# Antibody loops against the UBA4 rhodanese domain

The target is the rhodanese domain of adenylyltransferase and sulfurtransferase UBA4 from Lodderomyces elongisporus: QSREHTLIDVRPKEQFEITNLPGSINLDWPLVFSKCDNDKIDLLLPQDITKADQLYVICRFGNDSQLATAKLIEAGYLNAKDIIGGLNKWSEDIDAAFP

The starting antibody Fv, with each chain numbered sequentially: VH: QVQLVQSGAEVKKPGSSVKVSCKASGYTINGDYINWVRQAPGQGLEWMGEILVIFGLLYYNEKFKAKATITADKSTSTAYMELSSLRSEDTAVYYCARVDFEDNAGMDYWGQGTTVTVSS VL: DIQMTQSPSSLSASVGDRVTITCRASQDISNRLNWYQQKPGKAPKLLIYYADKLESGVPSRFSGSGSGTDFTFTISSLQPEDIATYFCQQMSSYPITFGGGTKVEIK

Co-folded model of the target and the binder:
């Protein structure tokens, strides 16, 4: 199993652009990812991301990231994991200044 | 200044258990992977497992999955590893080591090691 | 599991010598290879990460190179304080694995 990890932030692009975790990739769930056919998902990801990679899927509170994780798994990204508590948990536990 | 301070040496009898602690000082472990690595006398390094603390995600070396239980307590910035059903071949130095989650680079801070000796 | 084959297992060299240690992975690990120094009775210390990046505070005589399966660690001019055992480590795949170590001594 690959130990390389990628953090997939499924918040709307404008929220991601205000602040995000370093190294994370935005995959806008409401406008883009939720509407993408499963066989086209690889086109939304950087070319160096493989189906063997550990994908941590996060949003603000965990709602959209649950749905996004399920969609990734259906598309063959079997190591995708939803991050319970989301960026709200990050703000509480790591960096209180995270908006 | 980042430090990981481990609990003291333990002498245990076969069949018992031991819980080793790894406490961060000067920072919080919430943004870390905390790894456990053992080194038997005169031997190399063996990775036992890690916890990604912020998300509570655990990854074990299959060799040690039945032996070790890794946990963390965010409020005290302390990681733990409990070893069960101790045998003489579990005699080793046990290290904790962090990997920063964001850069995911290497084990850049190590505890001083905890010697566990299992003898009758 | 990815096996890390490190050679030599030991070496002796004079102060000022160039020292080279190799590490071979049983599968492609890209650049996810780290090097550690361990002195007797001490925890390992990270020297090199991502195959060729020098950890902060590590002297520039230490360097690493390689990608894929074949990696090299170099001490450009051996110093007395470099007596230690050196380990490579892959972090590409679970389980994380270390090389068997190279003990470096001064003649």
């Amino acid at each position: 199993q690959s130990r390389e990890h990628t953090l997939i932030d499924v918040r709307p692009k404008e929220q991601f652009e205000i602040t995000n975790l370093p190294g994370s990739i935005n995959l806008d769930w409401p406008l883009v990812f939720s509407k993408c056919d499963n066989d086209k998902i690889d086109l939304l990801l950087p070319q160096d991301i493989t189906k063997a990679d550990q994908l941590y899927v996060i949003c603000r509170f965990g709602n959209d990231s649950q749905l996004a994780t399920a969609k990734l798994i259906e598309a063959g990204y079997l190591n995708a994991k939803d991050i319970i508590g989301g960026l709200n948990k990050w703000s509480e536990d790591i960096d209180a200044a995270f908006p | 200044q980042v430090q990981l301070v481990q609990s003291g040496a333990e002498v245990k009898k076969p069949g018992s258990s031991v819980k080793v602690s790894c406490k961060a000082s000067g920072y919080t472990i919430n943004g870390d992977y905390i790894n456990w690595v053992r080194q038997a006398p005169g031997q190399g390094l063996e990775w036992m497992g890690e916890i990604l603390v912020i998300f509570g995600l655990l990854y074990y070396n299959e060799k040690f999955k039945a032996k070790a239980t890794i946990t963390a307590d965010k409020s005290t910035s302390t990681a733990y590893m409990e070893l069960s059903s101790l045998r003489s071949e579990d005699t080793a130095v046990y290290y904790c080591a962090r990997v920063d989650f964001e850069d995911n680079a290497g084990m850049d801070y190590w505890g001083q090691g905890t010697t566990v000796t299992v003898s009758s | 599991d990815i096996q890390m084959t490190q050679s030599p297992s030991s070496l002796s060299a004079s102060v000022g010598d160039r020292v080279t240690i190799t590490c071979r992975a049983s599968q492609d690990i890209s650049n996810r290879l780290n090097w550690y120094q361990q002195k007797p009775g001490k925890a390992p210390k990270l020297l090199i990460y991502y195959a060729d990046k020098l950890e902060s505070g590590v002297p520039s005589r230490f360097s690493g190179s390689g990608s894929g399966t074949d990696f090299t660690f170099t001490i450009s001019s051996l110093q007395p304080e470099d007596i230690a055992t050196y380990f490579c480590q892959q972090m590409s795949s679970y389980p994380i694995t270390f090389g068997g170590g190279t003990k470096v001594e001064i003649k």

All structures and binding effects described here come from computation, not experiment.

## The loops around target Arg3 and the Ile58 patch

Round 1 tries heavy-chain p.Asn104Arg, and computed binding goes down. The asparagine hydrogen-bonds to target Arg3 and packs against His5. The variant cannot be placed reliably, plausibly because a long, positive side chain is unwelcome beside another arginine.

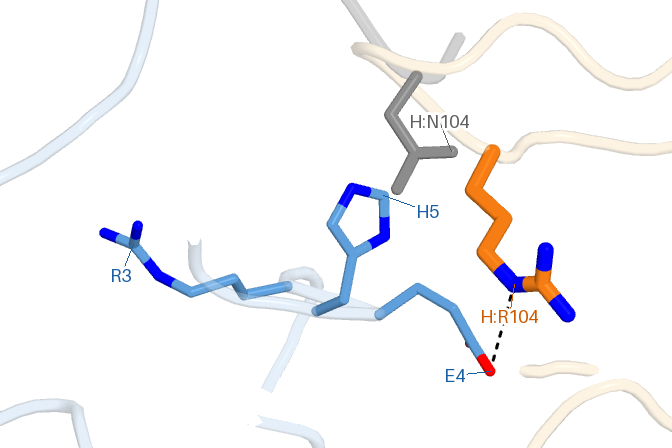
Heavy-chain p.Asn104Arg near target Arg3, Glu4 and His5, with the old side chain gray, the new one orange and target residues blue. These views use one predicted model apiece and draw its polar contacts as dashes; the discussion ignores those that don't recur across predictions.

With heavy-chain p.Tyr59Gln + light-chain p.Ser92Tyr in round 2, predicted binding is essentially unchanged. Heavy-chain position 59 gives up its hydrogen bond to target Tyr56. The new light-chain tyrosine keeps the backbone bond to target Arg3 and adds contacts with Ser2 and Glu4, so gains may offset losses.

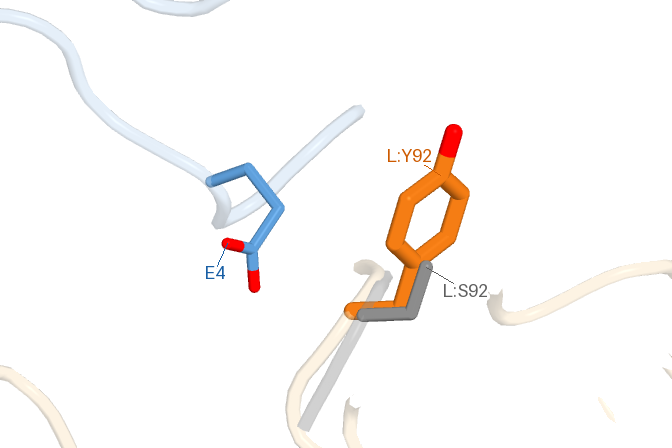
Light-chain p.Ser92Tyr beside target Glu4.

Round 3, heavy-chain p.Phe55Thr + light-chain p.Met91His, is computed to be unfavorable. The methionine only grazes the target, whereas the phenylalanine rests on target Ile58 and Ile83. Small, polar threonine probably covers that greasy patch poorly, but the variant's pose is uncertain and neither substitution is tested alone.

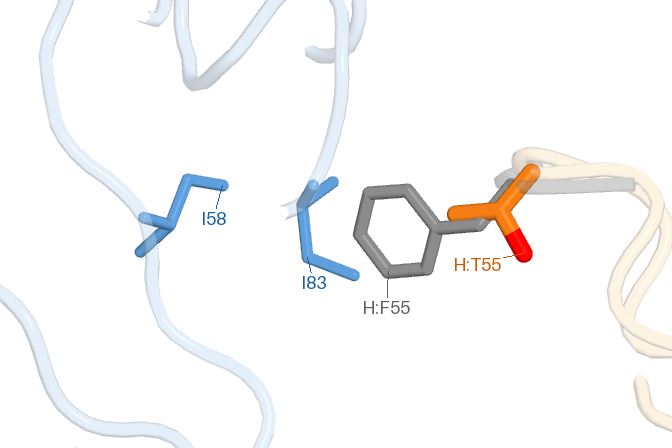
Heavy-chain p.Phe55Thr overlaid on the earlier pose, with target Ile58 and Ile83.

In round 4, heavy-chain p.Ile54Leu + light-chain p.Ser92Gly leaves computed binding about level. Leucine retains the packing on target Trp90 and Ile94 and also reaches Asp93. Glycine preserves the bond to target Arg3, which runs backbone to backbone and needs no side chain. The starting design remains the parent sequence.

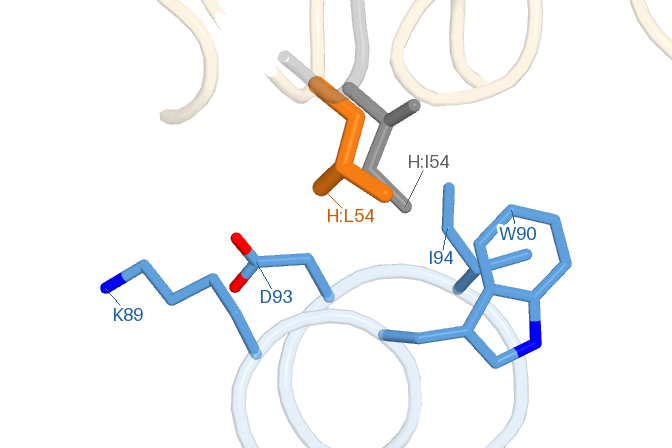
Heavy-chain p.Ile54Leu among target Lys89, Trp90, Asp93 and Ile94.

Round 5 makes light-chain p.Ile96Phe, and computed binding goes up. Both residues pack against target Arg3, so the larger news is elsewhere: heavy-chain Tyr33 leaves target His5, Ile54 and Phe55 reach target Lys89, and the Leu58 backbone bonds to target Tyr56. The gain may come from this resettling of the whole antibody. The variant becomes the parent sequence.

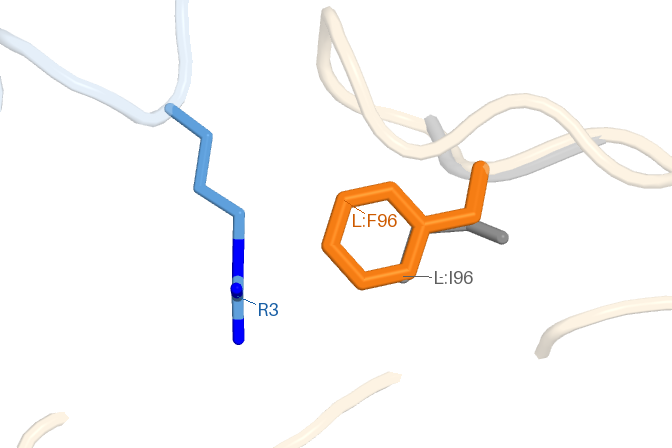
Light-chain p.Ile96Phe at target Arg3, with the old binder overlaid on the new pose.

## The third loops, from target Pro22 to the N-terminus

Predicted binding is improved by heavy-chain p.Phe101Tyr in round 6. The phenylalanine, originally against target His5, Leu7 and Tyr56, by now lies on Leu21, Pro22 and Trp90. Tyrosine keeps most of this packing and adds a hydrogen bond to the Pro22 backbone, a likely source of the gain. It is carried forward.

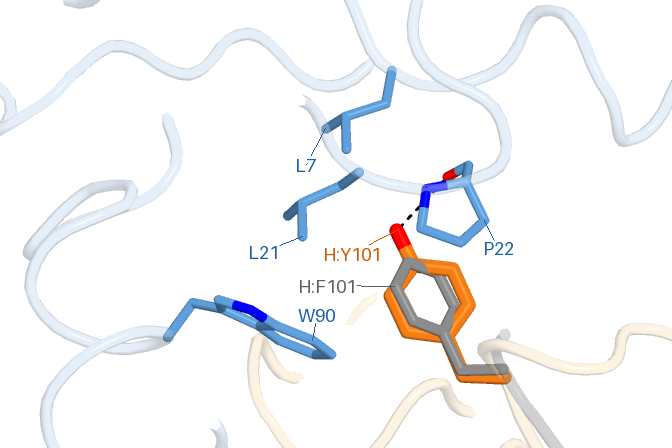
Heavy-chain p.Phe101Tyr with target Leu7, Leu21, Pro22 and Trp90.

Round 7 combines heavy-chain p.Gly56Val + p.Val99Glu and is computed to be favorable. The new valine only brushes target Tyr56, while the glutamate turns a glancing contact with target Arg3 into a salt bridge. Charge pairing is the likelier explanation, although the substitutions are not separated. Both join the parent sequence.

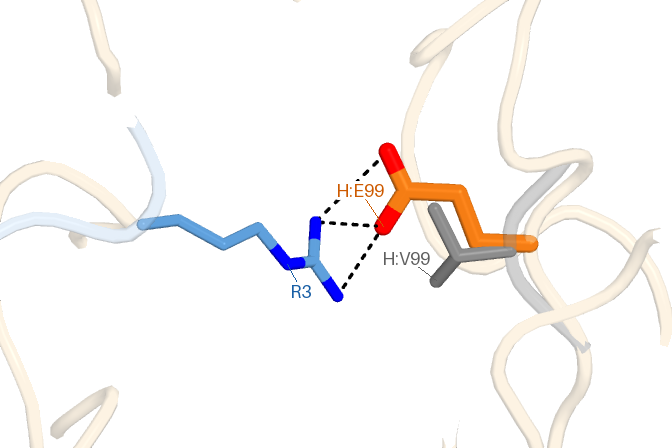
Heavy-chain p.Val99Glu facing target Arg3.

For light-chain p.Ser93Tyr + p.Phe96Gln, round 8, computed binding goes up. Tyrosine packs on target Ser2, which serine scarcely reached, and glutamine still lies against Arg3, so that contact needs no ring. Light-chain Ser92 also regains its backbone bond to target Arg3, and light-chain Arg32 no longer sits close to that like charge. Both substitutions stay, with the credit undivided.

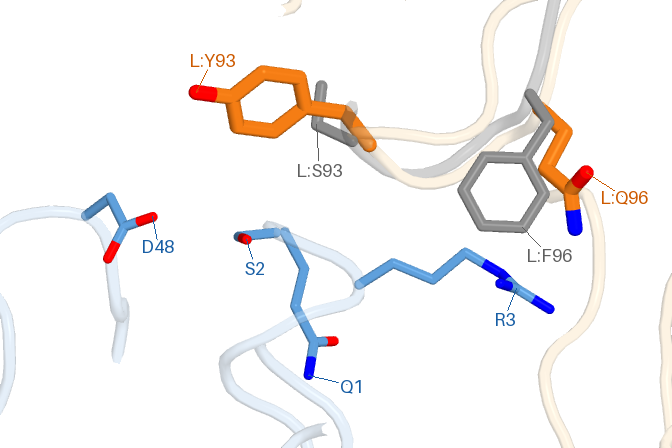
Light-chain p.Ser93Tyr + p.Phe96Gln with target Gln1, Ser2, Arg3 and Asp48.

## The second heavy-chain loop and its neighbors

Round 9 brings heavy-chain p.Leu58His + light-chain p.Ser92Leu, with little change in predicted binding. Both positions keep their backbone bonds, to target Tyr56 and Arg3 respectively. The new leucine adds packing on target Glu4, but heavy-chain Ile54 and Asn104 lose hydrogen bonds. The parent sequence stands.

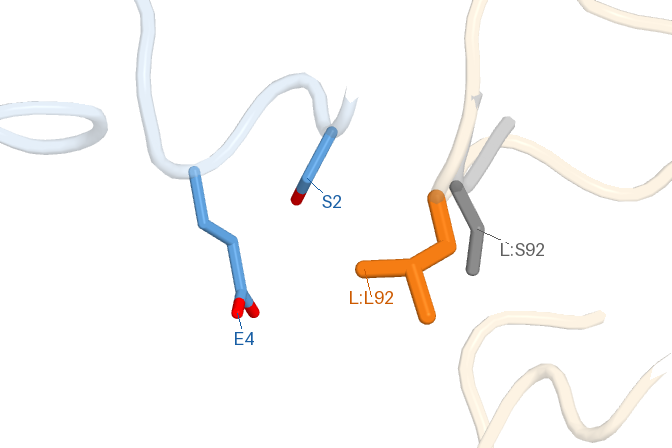
Light-chain p.Ser92Leu near target Ser2 and Glu4.

Heavy-chain p.Ile54Met + p.Glu102Leu reduces predicted binding in round 10. Leucine removes a negative charge near target Asp95 and packs on Pro22 and Trp90, which looks helpful. However, methionine lacks isoleucine's backbone bond to target Lys89, and heavy-chain Lys74 loses its salt bridge to target Asp93. These polar losses may outweigh the extra packing.

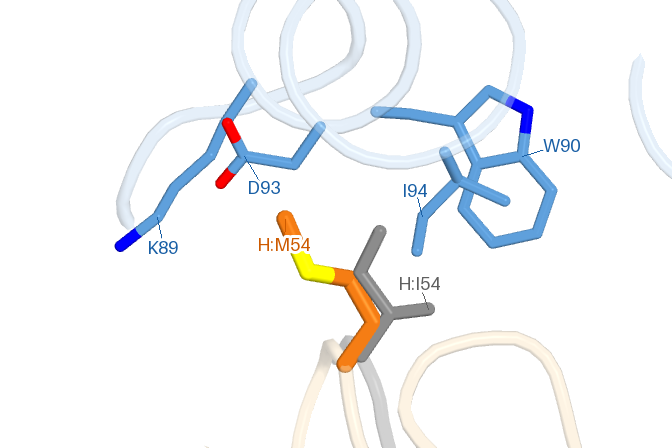
Heavy-chain p.Ile54Met among target Lys89, Trp90, Asp93 and Ile94.

In round 11, heavy-chain p.Leu57Gly + p.Leu58Lys sends computed binding sharply down. In the parent sequence, Leu57 packs on target Tyr56 and Ile83, and the Leu58 backbone bonds to that tyrosine. Glycine removes a hydrophobic side chain and could loosen the loop, but no dependable pose emerges to show which substitution matters.

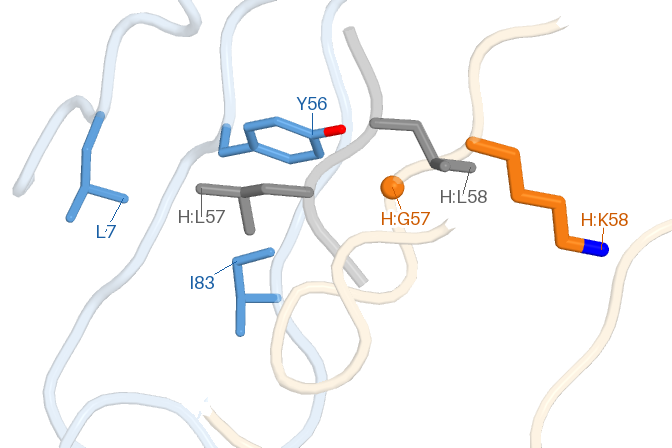
Heavy-chain p.Leu57Gly + p.Leu58Lys with target Leu7, Tyr56 and Ile83.

Round 12, heavy-chain p.Tyr59His + p.Tyr101Ile, is computed to be strongly unfavorable. Histidine still packs on target Thr6 and Tyr56 but drops the hydrogen bond to the Gln54 backbone. Isoleucine stays on target Pro22 and Trp90 but cannot bond to the Pro22 backbone and no longer reaches Leu21. Either loss could contribute.

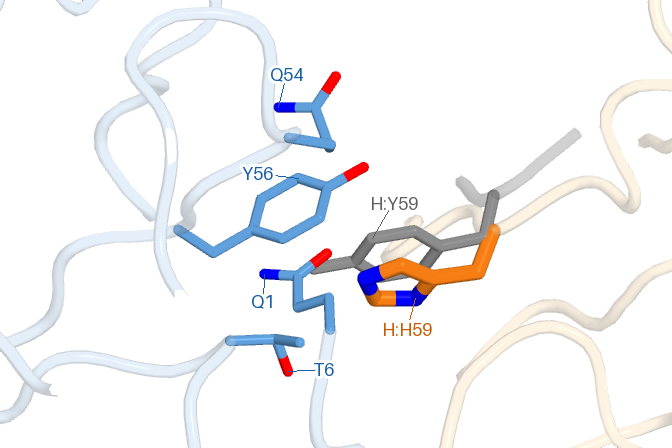
Heavy-chain p.Tyr59His with target Gln1, Thr6, Gln54 and Tyr56.

Predicted binding is greatly reduced in round 13 by heavy-chain p.Glu99Thr + p.Tyr101Leu. Threonine has no charge to pair with target Arg3, and leucine has no hydroxyl for the Pro22 backbone. Losing both anchors is a reasonable explanation, though the modelled pose is too uncertain to confirm it.

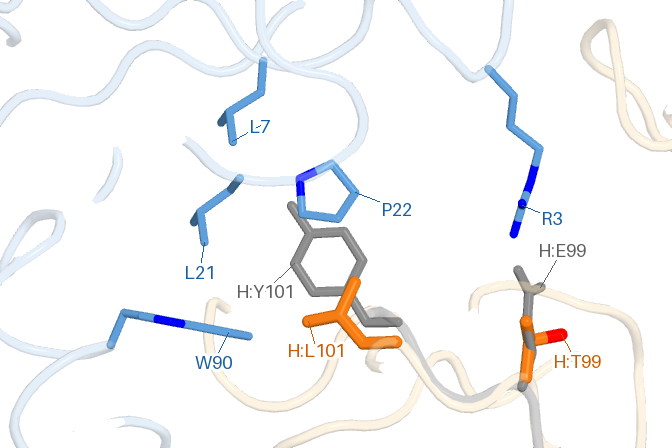
Heavy-chain p.Glu99Thr + p.Tyr101Leu overlaid on the earlier pose, with target Arg3, Leu7, Leu21, Pro22 and Trp90.

With heavy-chain p.Gly31Arg + p.Leu58Phe in round 14, computed binding goes down steeply. The glycine makes only slight contact with target Ile94, and the leucine bonds to Tyr56 through its backbone. Both replacements add bulk, but without a trustworthy pose the cause is open.

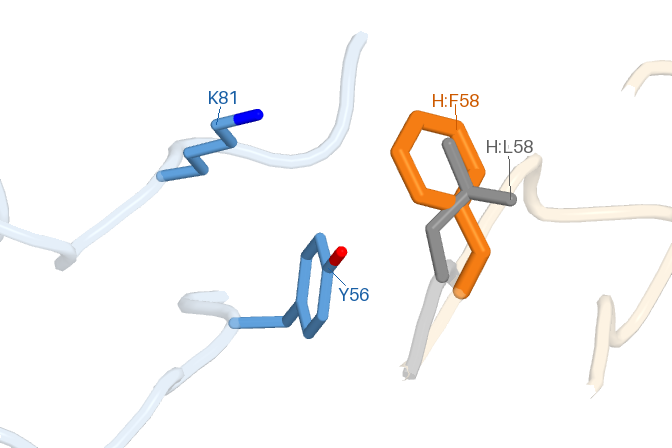
Heavy-chain p.Leu58Phe from the paired variant, overlaid on the earlier pose with target Tyr56 and Lys81.

Round 15 tests heavy-chain p.Leu58Phe alone, and predicted binding is greatly reduced, again with no reliable pose. This substitution is therefore enough to account for round 14. The contacts do not explain why: the bond to target Tyr56 uses the backbone, and histidine, also a ring, keeps it in round 9.

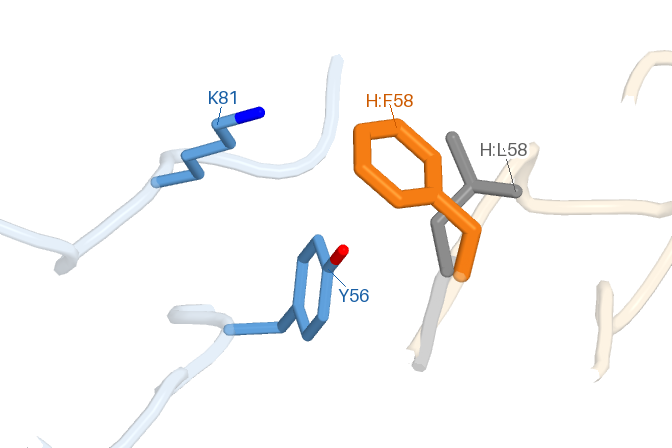
Heavy-chain p.Leu58Phe alone, overlaid on the earlier pose with target Tyr56 and Lys81.

## The tyrosines of both chains

Heavy-chain p.Tyr59His + light-chain p.Tyr93Val leaves predicted binding roughly unchanged in round 16. Histidine packs on target Thr6, Gln54 and Tyr56 without tyrosine's hydrogen bond, and valine only skims the target's N-terminus. Neither tyrosine seems essential, which points to heavy-chain p.Tyr101Ile as the likelier problem in round 12. The parent sequence is retained.

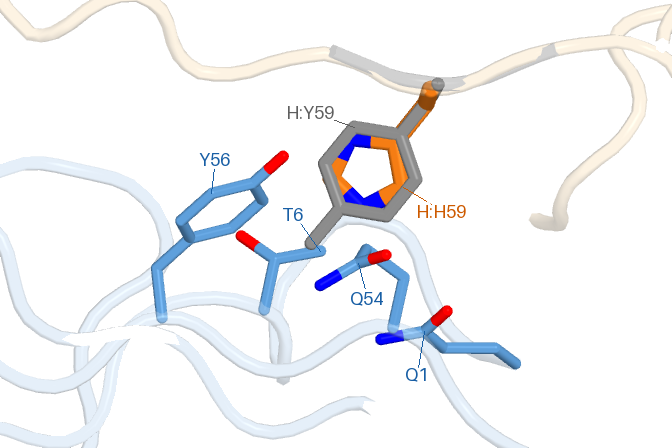
Heavy-chain p.Tyr59His beside target Gln1, Thr6, Gln54 and Tyr56.

Round 17 pairs heavy-chain p.Tyr101Lys + light-chain p.Ser92Ile and is computed to be highly unfavorable. The variant has no well-defined pose. Light-chain position 92 has kept its bond to target Arg3 through several replacements, so suspicion falls on lysine, which brings a charge to the nonpolar surface of target Leu21, Pro22 and Trp90. An effect of the branched isoleucine cannot be excluded.

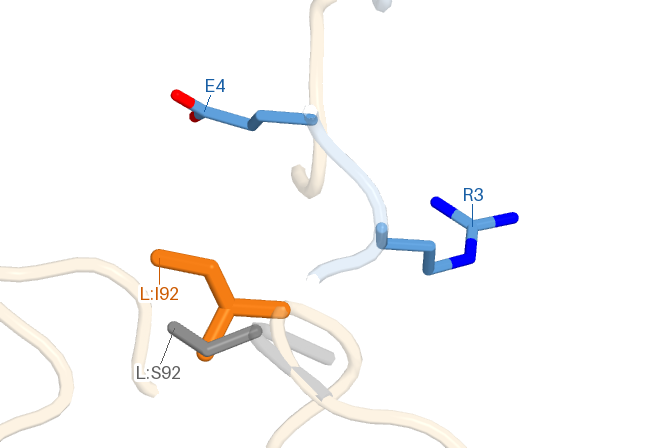
Light-chain p.Ser92Ile overlaid on the earlier pose, with target Arg3 and Glu4.

In round 18, the reversion heavy-chain p.Tyr101Phe makes computed binding go down markedly. The ring still packs on target Leu21, Pro22 and Trp90, but the hydrogen bond to the Pro22 backbone is gone, and some contacts elsewhere shift. Since only a hydroxyl is removed, this supports the reading of round 6: that bond probably helps hold the interface in place.

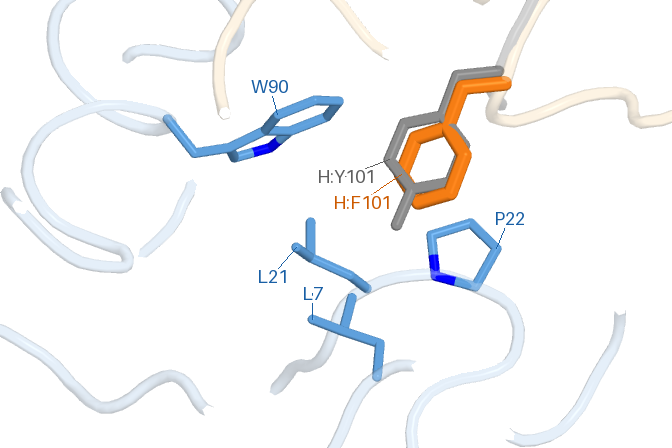
Heavy-chain p.Tyr101Phe with target Leu7, Leu21, Pro22 and Trp90.

## The whole interface

The best design is the parent sequence from round 8, carrying heavy-chain p.Gly56Val + p.Val99Glu + p.Phe101Tyr and light-chain p.Ser93Tyr + p.Ile96Gln. Its predicted binding is greatly improved over the start, and its interface is modelled with confidence.

Its sequence is: VH: QVQLVQSGAEVKKPGSSVKVSCKASGYTINGDYINWVRQAPGQGLEWMGEILVIFVLLYYNEKFKAKATITADKSTSTAYMELSSLRSEDTAVYYCAREDYEDNAGMDYWGQGTTVTVSS VL: DIQMTQSPSSLSASVGDRVTITCRASQDISNRLNWYQQKPGKAPKLLIYYADKLESGVPSRFSGSGSGTDFTFTISSLQPEDIATYFCQQMSYYPQTFGGGTKVEIK

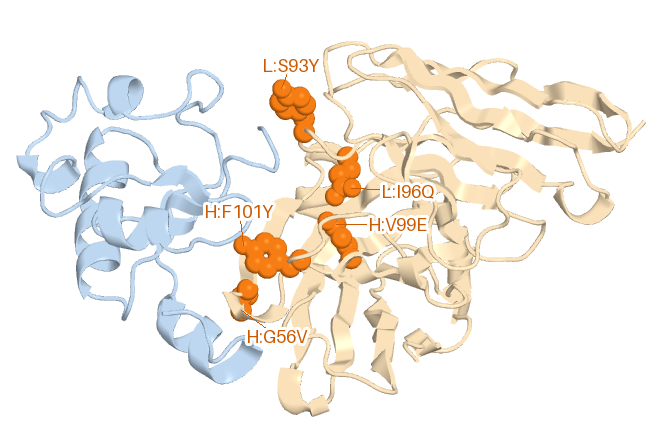
The final complex, with the target pale blue, the binder pale orange and side chains that differ from the start as orange spheres.

The predictions most clearly favor tyrosine at heavy-chain 101, with its ring on target Leu21, Pro22 and Trp90 and its hydroxyl bonded to the Pro22 backbone. Around target Arg3 they favor acidic and polar partners: heavy-chain Glu50 and Glu99 for salt bridges, and Asn104 for a hydrogen bond.

The target's nonpolar surface appears to suit hydrophobic heavy-chain residues: isoleucine or leucine at 54 against target Trp90 and Ile94, Phe55 against Ile58 and Ile83, and Leu57 against Tyr56 and Ile83. Heavy-chain 59 and light-chain 92 and 93 look more forgiving, though that evidence comes from paired substitutions.

The predictions argue against arginine at heavy-chain 104, phenylalanine at 58 and removing the hydroxyl at 101. Less certainly, they also discourage shrinking heavy-chain 55 or 57 and giving up the charge at 99.